# A minibinder for a Chloroflexota DinB family protein

The site on this DinB family protein from Chloroflexota posed a problem of mixed chemistry. Nonpolar side chains lay among histidines, glutamines and exposed backbone, and a binder had to cover the former without stranding the polar groups. The starting binder had 71 residues and three helices. All structures and binding outcomes here came from computational prediction, and none was measured.

Target sequence: MNFDLAAVFAGRAQLSDLTSDLKHADLRRITDEFFDTINSILAAATDAAVSFVPRDPAASDQSGQGWTLSHIVAHLTATLEESAAIAAMVARGVQFEGRLRYETPWQEISTLQLLQARLRESRRMCCAFLEAWPDNPHLDVTRTMIPQLGPINAVGCQVLGLAHSQAHLDQLRDTLCQYLSSVDA

Starting binder: SELYREIFEKVTKGLPSKKYLEKTKKKIKKIRKKVKKKFGGNTDDPEIAELIKFLKRAIEFLDDYEKYFYD

Predicted starting complex, target first:
Amino acid sequence: MNFDLAAVFAGRAQLSDLTSDLKHADLRRITDEFFDTINSILAAATDAAVSFVPRDPAASDQSGQGWTLSHIVAHLTATLEESAAIAAMVARGVQFEGRLRYETPWQEISTLQLLQARLRESRRMCCAFLEAWPDNPHLDVTRTMIPQLGPINAVGCQVLGLAHSQAHLDQLRDTLCQYLSSVDA
Amino acid sequence: SELYREIFEKVTKGLPSKKYLEKTKKKIKKIRKKVKKKFGGNTDDPEIAELIKFLKRAIEFLDDYEKYFYD
Repeated sequence: MNFDLAAVFAGRAQLSDLTSDLKHADLRRITDEFFDTINSILAAATDAAVSFVPRDPAASDQSGQGWTLSHIVAHLTATLEESAAIAAMVARGVQFEGRLRYETPWQEISTLQLLQARLRESRRMCCAFLEAWPDNPHLDVTRTMIPQLGPINAVGCQVLGLAHSQAHLDQLRDTLCQYLSSVDA
Repeated sequence: SELYREIFEKVTKGLPSKKYLEKTKKKIKKIRKKVKKKFGGNTDDPEIAELIKFLKRAIEFLDDYEKYFYD
């Protein structure tokens, strides 16, 4: 999923306007497809791949270390779960401030089985939060999550989490690719 | 126009890595400082004024995005 952040930064659009065509069923489909995509990316992963420390191509220091698969998954599942939970509360009509974020310590995710379990749990939780939306979501209720995006409703909250998580997919691909290259040498 | 698109692509590509986000923010700050120095005494040009405003908002977005997702 992509949306025109350049228009939002220029003040020509609000994020809520860019997401107005998305329905609850679209959010469920996109969220479910996101988890299918992660599973497809990780199809070649092994226990050793889970804790492999990649070189971060953006790093300029001599360590040059990026995030492991376990770290990326712990991070993106925490943020997507938070976004889904916030979206459900806003959809119910609840106005609130604050965060609902908890991140599994990535160091606890030491095997492929544990990584897959984290993903299955996150998928179940995100799907459950989406199922918790009322029949008539309160799409007029908003909150601000990032000031430059302005006030956003329940759809916008879910979209922000999905967009952030989707931006990590290339990071997952790169980390696994580096691991596979390292074992072929 | 092409400069705005190029800067936007740098901003969006910095989001997956905290280190890349911080590097991109520093690069945009340098560009904004250079633009302000070269043209800051001439604010009559609406195209330059818009560029400075866009660069400021991009920096603020990267700061707040980092705080929200990586704090």

## The binder's third helix and its neighbours

The first step was F61E. Binder Phe61 had rested against target Phe9, Ile146, Gln148 and Leu149. According to the model, the substitution likely diminished binding severely, and it was dropped. No reliable pose emerged, probably because a carboxylate was costly to bury among largely nonpolar neighbours.

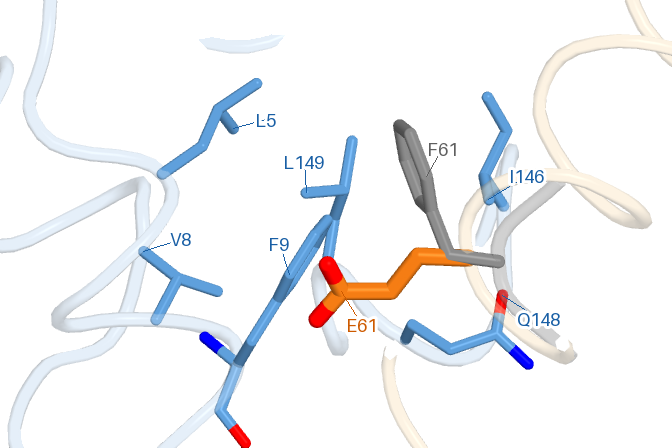
F61E laid onto the earlier pose near target Phe9, Ile146 and Leu149, with the old side chain gray, the new one orange and target residues blue. Throughout, dashed lines are the polar contacts of just the one model drawn; a bond that most other predictions lack is treated as absent in the text.

Next came F8L+K19V+F69Y. Binder Phe8 had touched target Leu5 and Ala6, Lys19 had formed a salt bridge with target Asp61, and Phe69 had met target Thr79, Ile146, Leu160 and His164. Grafting these onto the working design left its predicted grip about the same, so they were not kept. Leu8 lay against target Ala6 and Phe9, Val19 against Ala59 and Ser60, and Tyr69 against Thr79 and His164. The salt bridge seemed dispensable, although gains and losses could have cancelled.

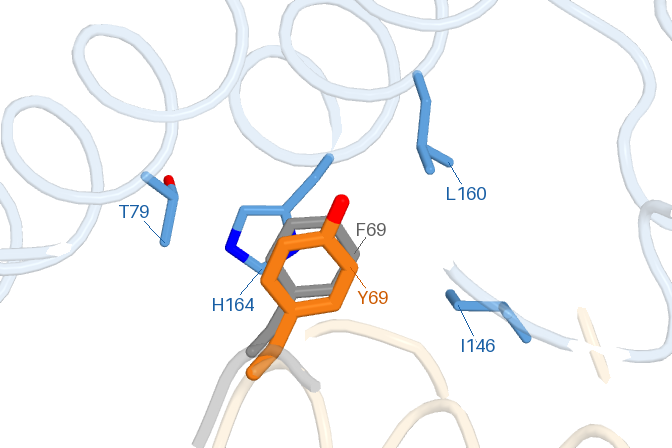
F69Y beside target Thr79, Ile146, Leu160 and His164.

In K23R+R57E+Y68H, all the replaced residues had made hydrogen bonds: binder Lys23 to the backbone of target Ala58, Arg57 to that of Phe9 and Gln148, and Tyr68 a backbone bond with Arg99. Tyr68 had also covered target Met145 and Ile146. The set appeared to impair modelled binding and was discarded. With no dependable pose, the charge reversal at 57 and the smaller ring at 68 were only suspects.

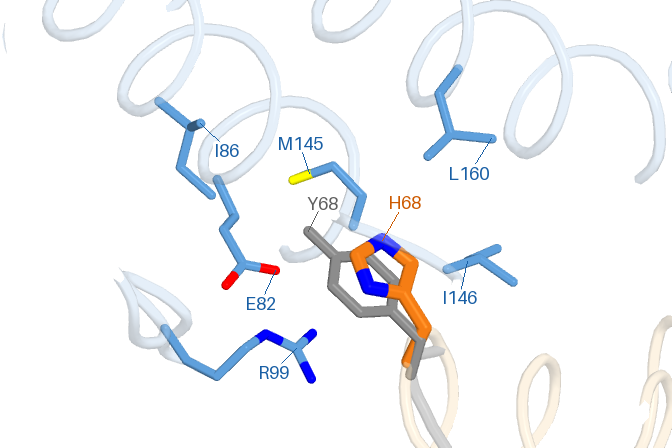
Y68H near target Arg99, Met145 and Ile146.

F8I+F54Y+E60R+D64I altered binder Phe8 again, together with Phe54, which touched target Phe9, Glu60, which touched Gln148, and Asp64, which met Pro147 and hydrogen-bonded to Gln148. Carrying these, the binder was predicted to interact far more weakly, and the working design stayed. The model could not place it convincingly. Isoleucine could not have supplied Asp64's hydrogen bond, but no single cause was identifiable.

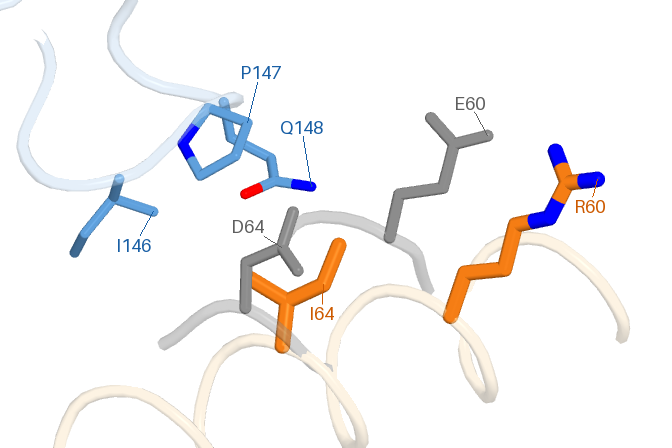
D64I and E60R beside target Ile146, Pro147 and Gln148.

F8I+E60Y+F61K revisited binder Phe8 by target Leu5 and Ala6, Glu60 by Gln148, and Phe61 between Phe9 and Leu149. Predicted binding was sharply down, and the set was abandoned. Again there was no trustworthy pose. The result fitted a dislike of either charge at 61, though lysine was not tested alone.

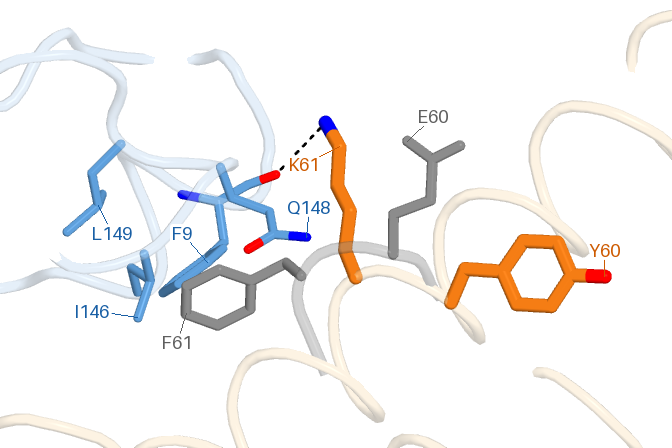
F61K and E60Y near target Phe9, Ile146, Gln148 and Leu149.

F8M+Y65F+Y68V+F69Y changed binder Phe8 and the aromatics Tyr65, Tyr68 and Phe69. All of the latter touched target Ile146, and Tyr65 also hydrogen-bonded to His164. The model indicated that binding likely fell a long way, so nothing was retained. It offered no settled pose. Since F69Y had been tolerated in another combination, the lost ring at 68 was a plausible contributor.

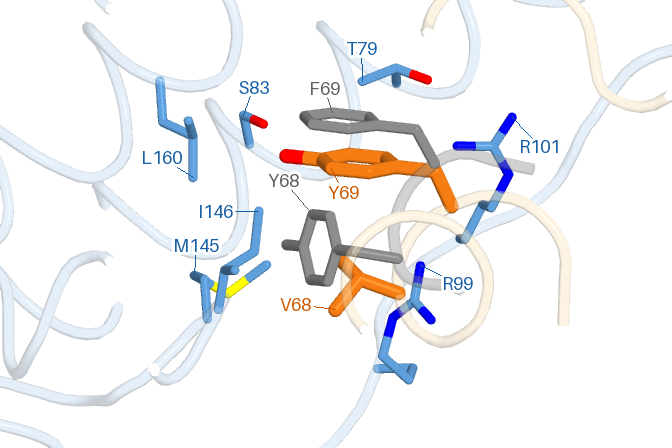
F69Y and Y68V near target Thr79, Arg99, Met145, Ile146 and Leu160.

R57K+Y65R+Y68N+Y70V replaced binder Arg57, with its bonds to target backbone, Tyr65 and Tyr68 over target Ile146, and Tyr70, which lay against target Trp67 and His75. Adding these loosened the predicted grip, and they too were set aside. The pose was uncertain, but removing so much aromatic surface probably left the target's nonpolar groups poorly covered.

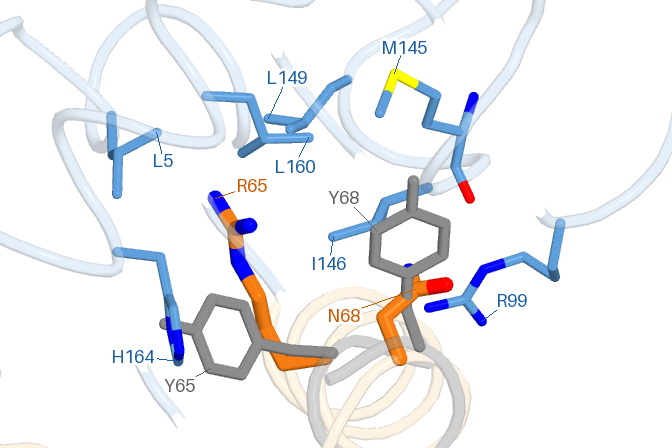
Y68N and Y65R laid onto the earlier pose near target Arg99, Met145, Ile146 and His164.

## Binder positions 60, 20 and 4

E60G removed the binder side chain that had leaned on target Gln148. It appeared to have no real effect on computed binding and was not adopted at this step. Gly60 made a backbone hydrogen bond with Gln148, suggesting that the glutamate contributed little that could not be replaced.

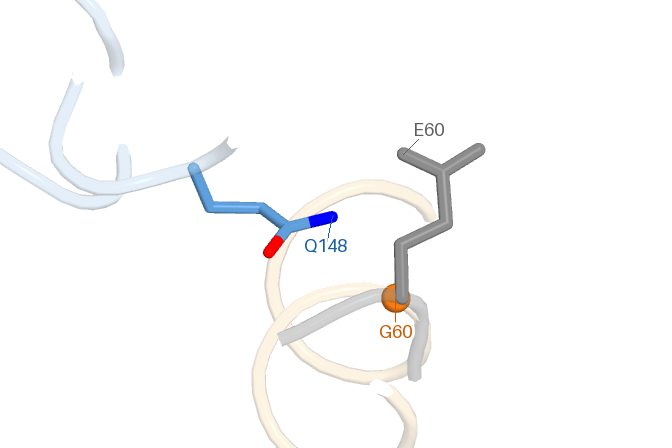
E60G beside target Gln148.

Y20L changed a residue in the binder's second helix that had touched target Ala58. With leucine there, the predicted interaction was stronger, and this became the working design. Leu20 kept that contact, while binder Phe8 gained target Phe9, Phe54 gained Ala10, and Tyr70 gained His168. The smaller side chain may have sufficed against alanine while letting the whole binder settle closer.

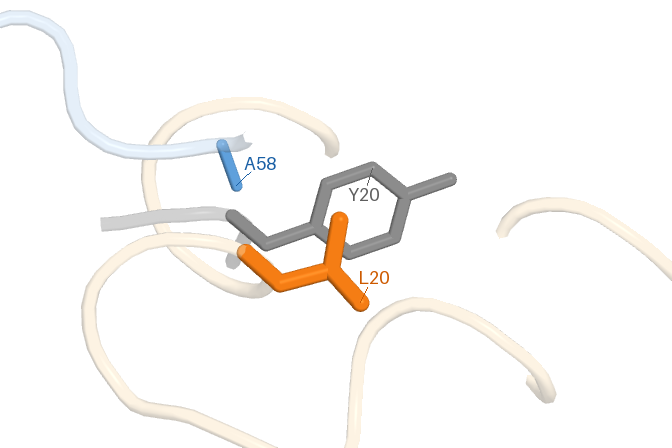
Y20L beside target Ala58.

Y4A trimmed binder Tyr4, which had no consistent contact with the target. Predicted binding was essentially flat, and the tyrosine stayed. Ala4 had no steady partner either, and only distant contacts shifted, as expected for a position then outside the interface.

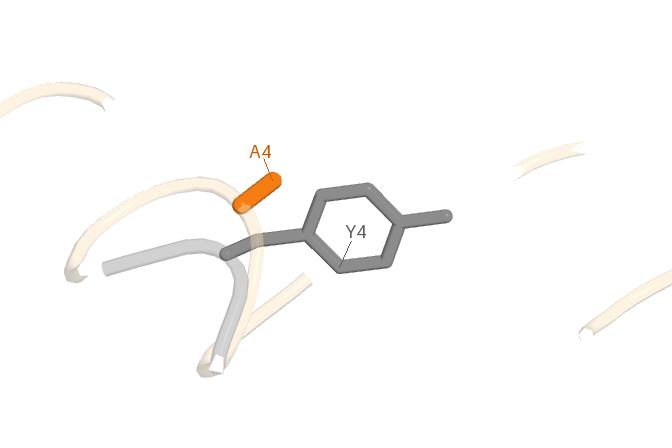
Y4A, with no target residue close enough to be drawn.

## The target's N-terminus and the loop around Pro147

The next step was F8N+T12Y+R57N+D64E. Binder Phe8 now touched target Ala6 and Phe9, and Thr12 had no steady partner. Arg57 and Asp64 both hydrogen-bonded to target Gln148, and Arg57 also to the Phe9 backbone. By the model's account, the set likely enhanced binding, and it was carried forward.

Asn8 hydrogen-bonded to the backbone of target Leu5 and Ala6, while Tyr12 lay along target Asn2 and Leu5 and bonded to the Phe3 backbone. Asn57 kept the bond to target Phe9, and Glu64 retained only Pro147. Satisfying the target's N-terminal backbone may have outweighed the lost bonds to Gln148, but the credit belonged to the whole set.

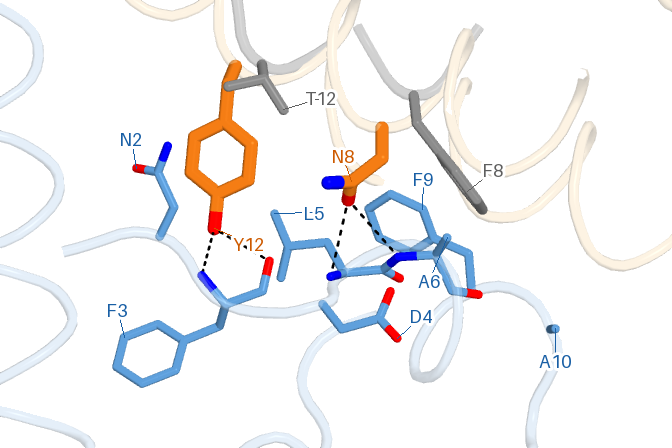
F8N and T12Y along target Asn2, Phe3, Leu5 and Ala6.

K53R+A58L+F61R involved binder Lys53, which only grazed target Phe9, Ala10 and Gly11, binder Ala58, which sat against Phe9, and Phe61 in its nonpolar niche. Introducing them greatly loosened the modelled grip, and they were rejected. No credible pose remained. A charge at 61 was again the obvious suspect, although leucine might also have crowded target Phe9.

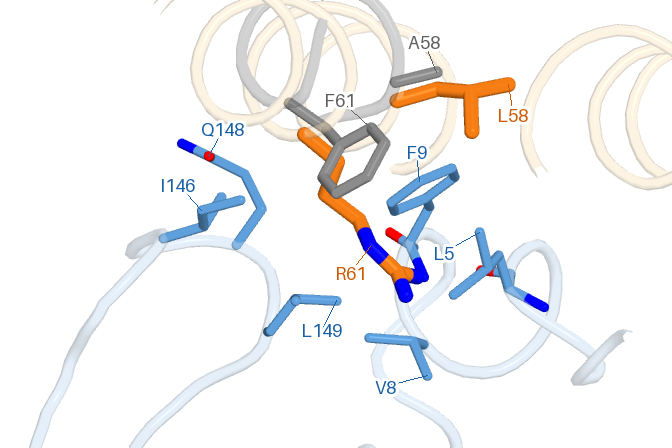
F61R and A58L laid onto the earlier pose near target Phe9, Ile146 and Leu149.

E64H replaced the binder glutamate resting on target Pro147. It appeared to impair predicted binding, so Glu64 stayed. His64 kept Pro147 and added a hydrogen bond to target Gln148, yet binder Lys19 lost its salt bridge and Glu50 lost target Ala10. The local contacts did not explain the decline, and the binder may have shifted as a whole.

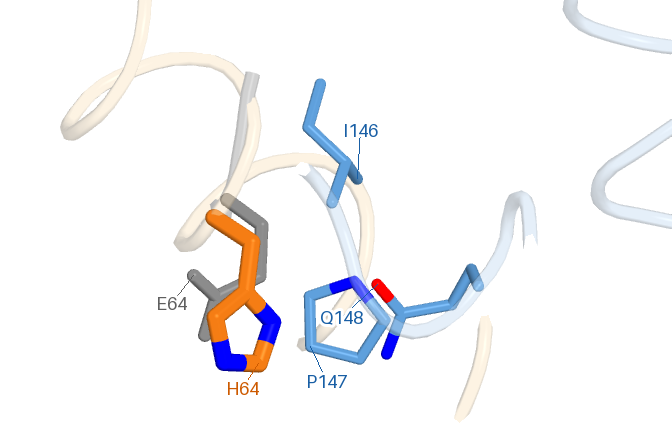
E64H beside target Ile146, Pro147 and Gln148.

## The binder's first loop and the face toward target Phe9

P16S+E60G+Y65F changed binder Pro16, which touched target Ala167, Glu60 against Gln148, and Tyr65, which met Ile146 and hydrogen-bonded to His164. Carrying these, the binder formed a stronger predicted interaction and became the working design. Ser16 bonded to the backbone of target Ala167 and, through a backbone bond, to His168. Gly60 hardly reached Gln148, and Phe65 still covered Ile146 and His164, so the ring seemed to matter more than the hydroxyl. E60G alone had been neutral earlier, which pointed tentatively to the other substitutions.

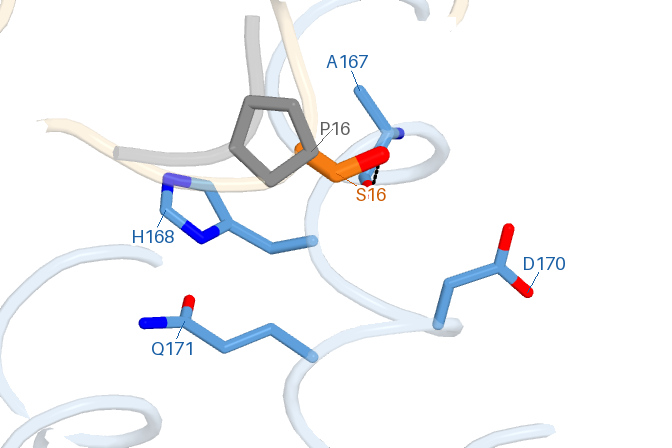
P16S near target Ala167, His168 and Gln171.

A58S added a hydroxyl to binder Ala58, whose methyl group touched target Phe9. Computed binding was steeply down, and alanine was kept. Ser58 still met Phe9, but binder Asn8 lost target Ala6 and Tyr12 lost Asn2. Burying a hydroxyl against the ring was probably unfavorable and may have disturbed the neighbouring N-terminal contacts.

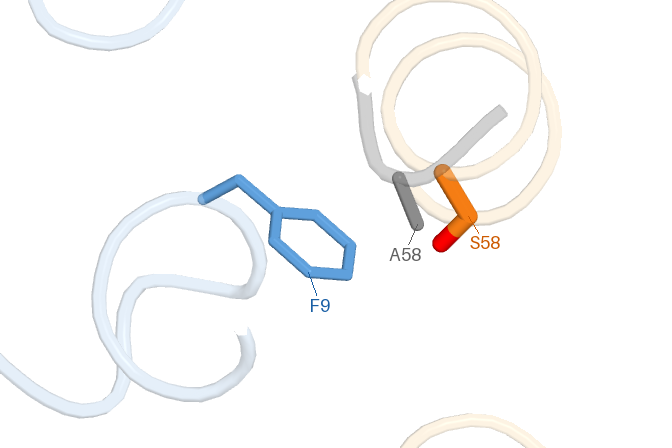
A58S against target Phe9.

F54A removed the binder ring that had spanned target Ala6, Phe9 and Ala10. The model suggested that this likely enhanced binding, and it was kept. Ala54 still touched target Phe9 and Ala10. Binder Tyr4 and Ile7 now reached target Ala6, and Asn8 bonded to target Asp4, although Ser16 lost its hydrogen bonds. Less bulk perhaps let the binder's first helix approach the target.

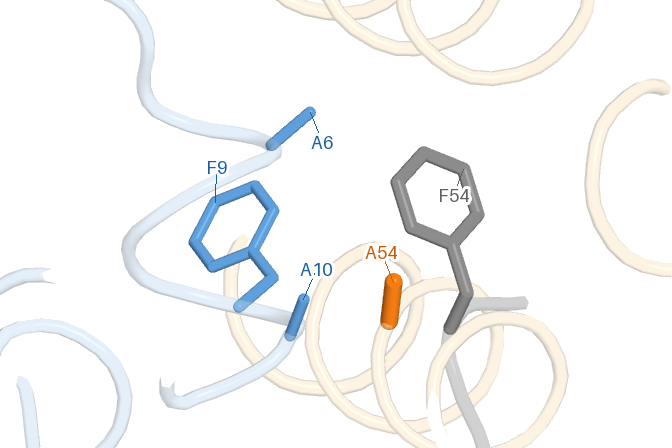
F54A near target Ala6, Phe9 and Ala10.

## What the predictions favored

The best design carried F8N+T12Y+P16S+Y20L+F54A+R57N+E60G+D64E+Y65F. It was predicted to bind far better than the start, with a confidently modelled interface.

Final binder: SELYREINEKVYKGLSSKKLLEKTKKKIKKIRKKVKKKFGGNTDDPEIAELIKALKNAIGFLDEFEKYFYD

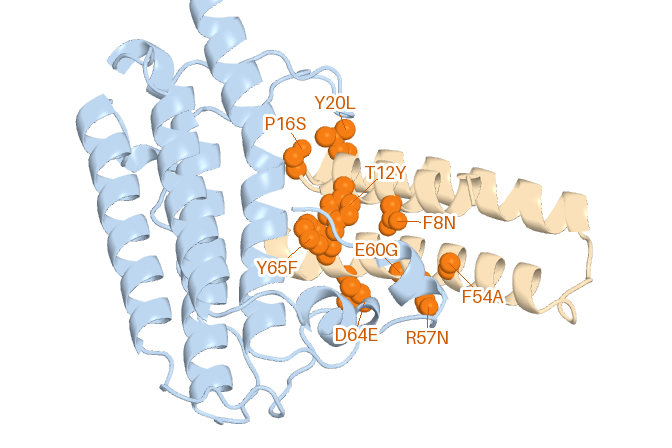
The whole final complex, with the target pale blue, the binder pale orange and side chains that differ from the start as orange spheres.

The predictions favored an aromatic face on the binder's third helix. Phe61 met target Phe9, Ile146 and Leu149, while Phe65, Tyr68, Phe69 and Tyr70 continued across Ile146, Met145, Leu160, His164 and Trp67. Every variant that replaced Tyr68 fared worse in the model, though always alongside other substitutions.

Against target Phe9, the model preferred small nonpolar residues at binder positions 54 and 58, and against target Ala58 it preferred Leu20 to tyrosine. Binder Asn8, Tyr12 and Asn57, favored as a group with Glu64, supplied hydrogen bonds to the target's N-terminal backbone. Position 60 needed no side chain. The clearest things to avoid were charge at binder position 61, a hydroxyl at 58, a bulky ring at 54 and histidine at 64.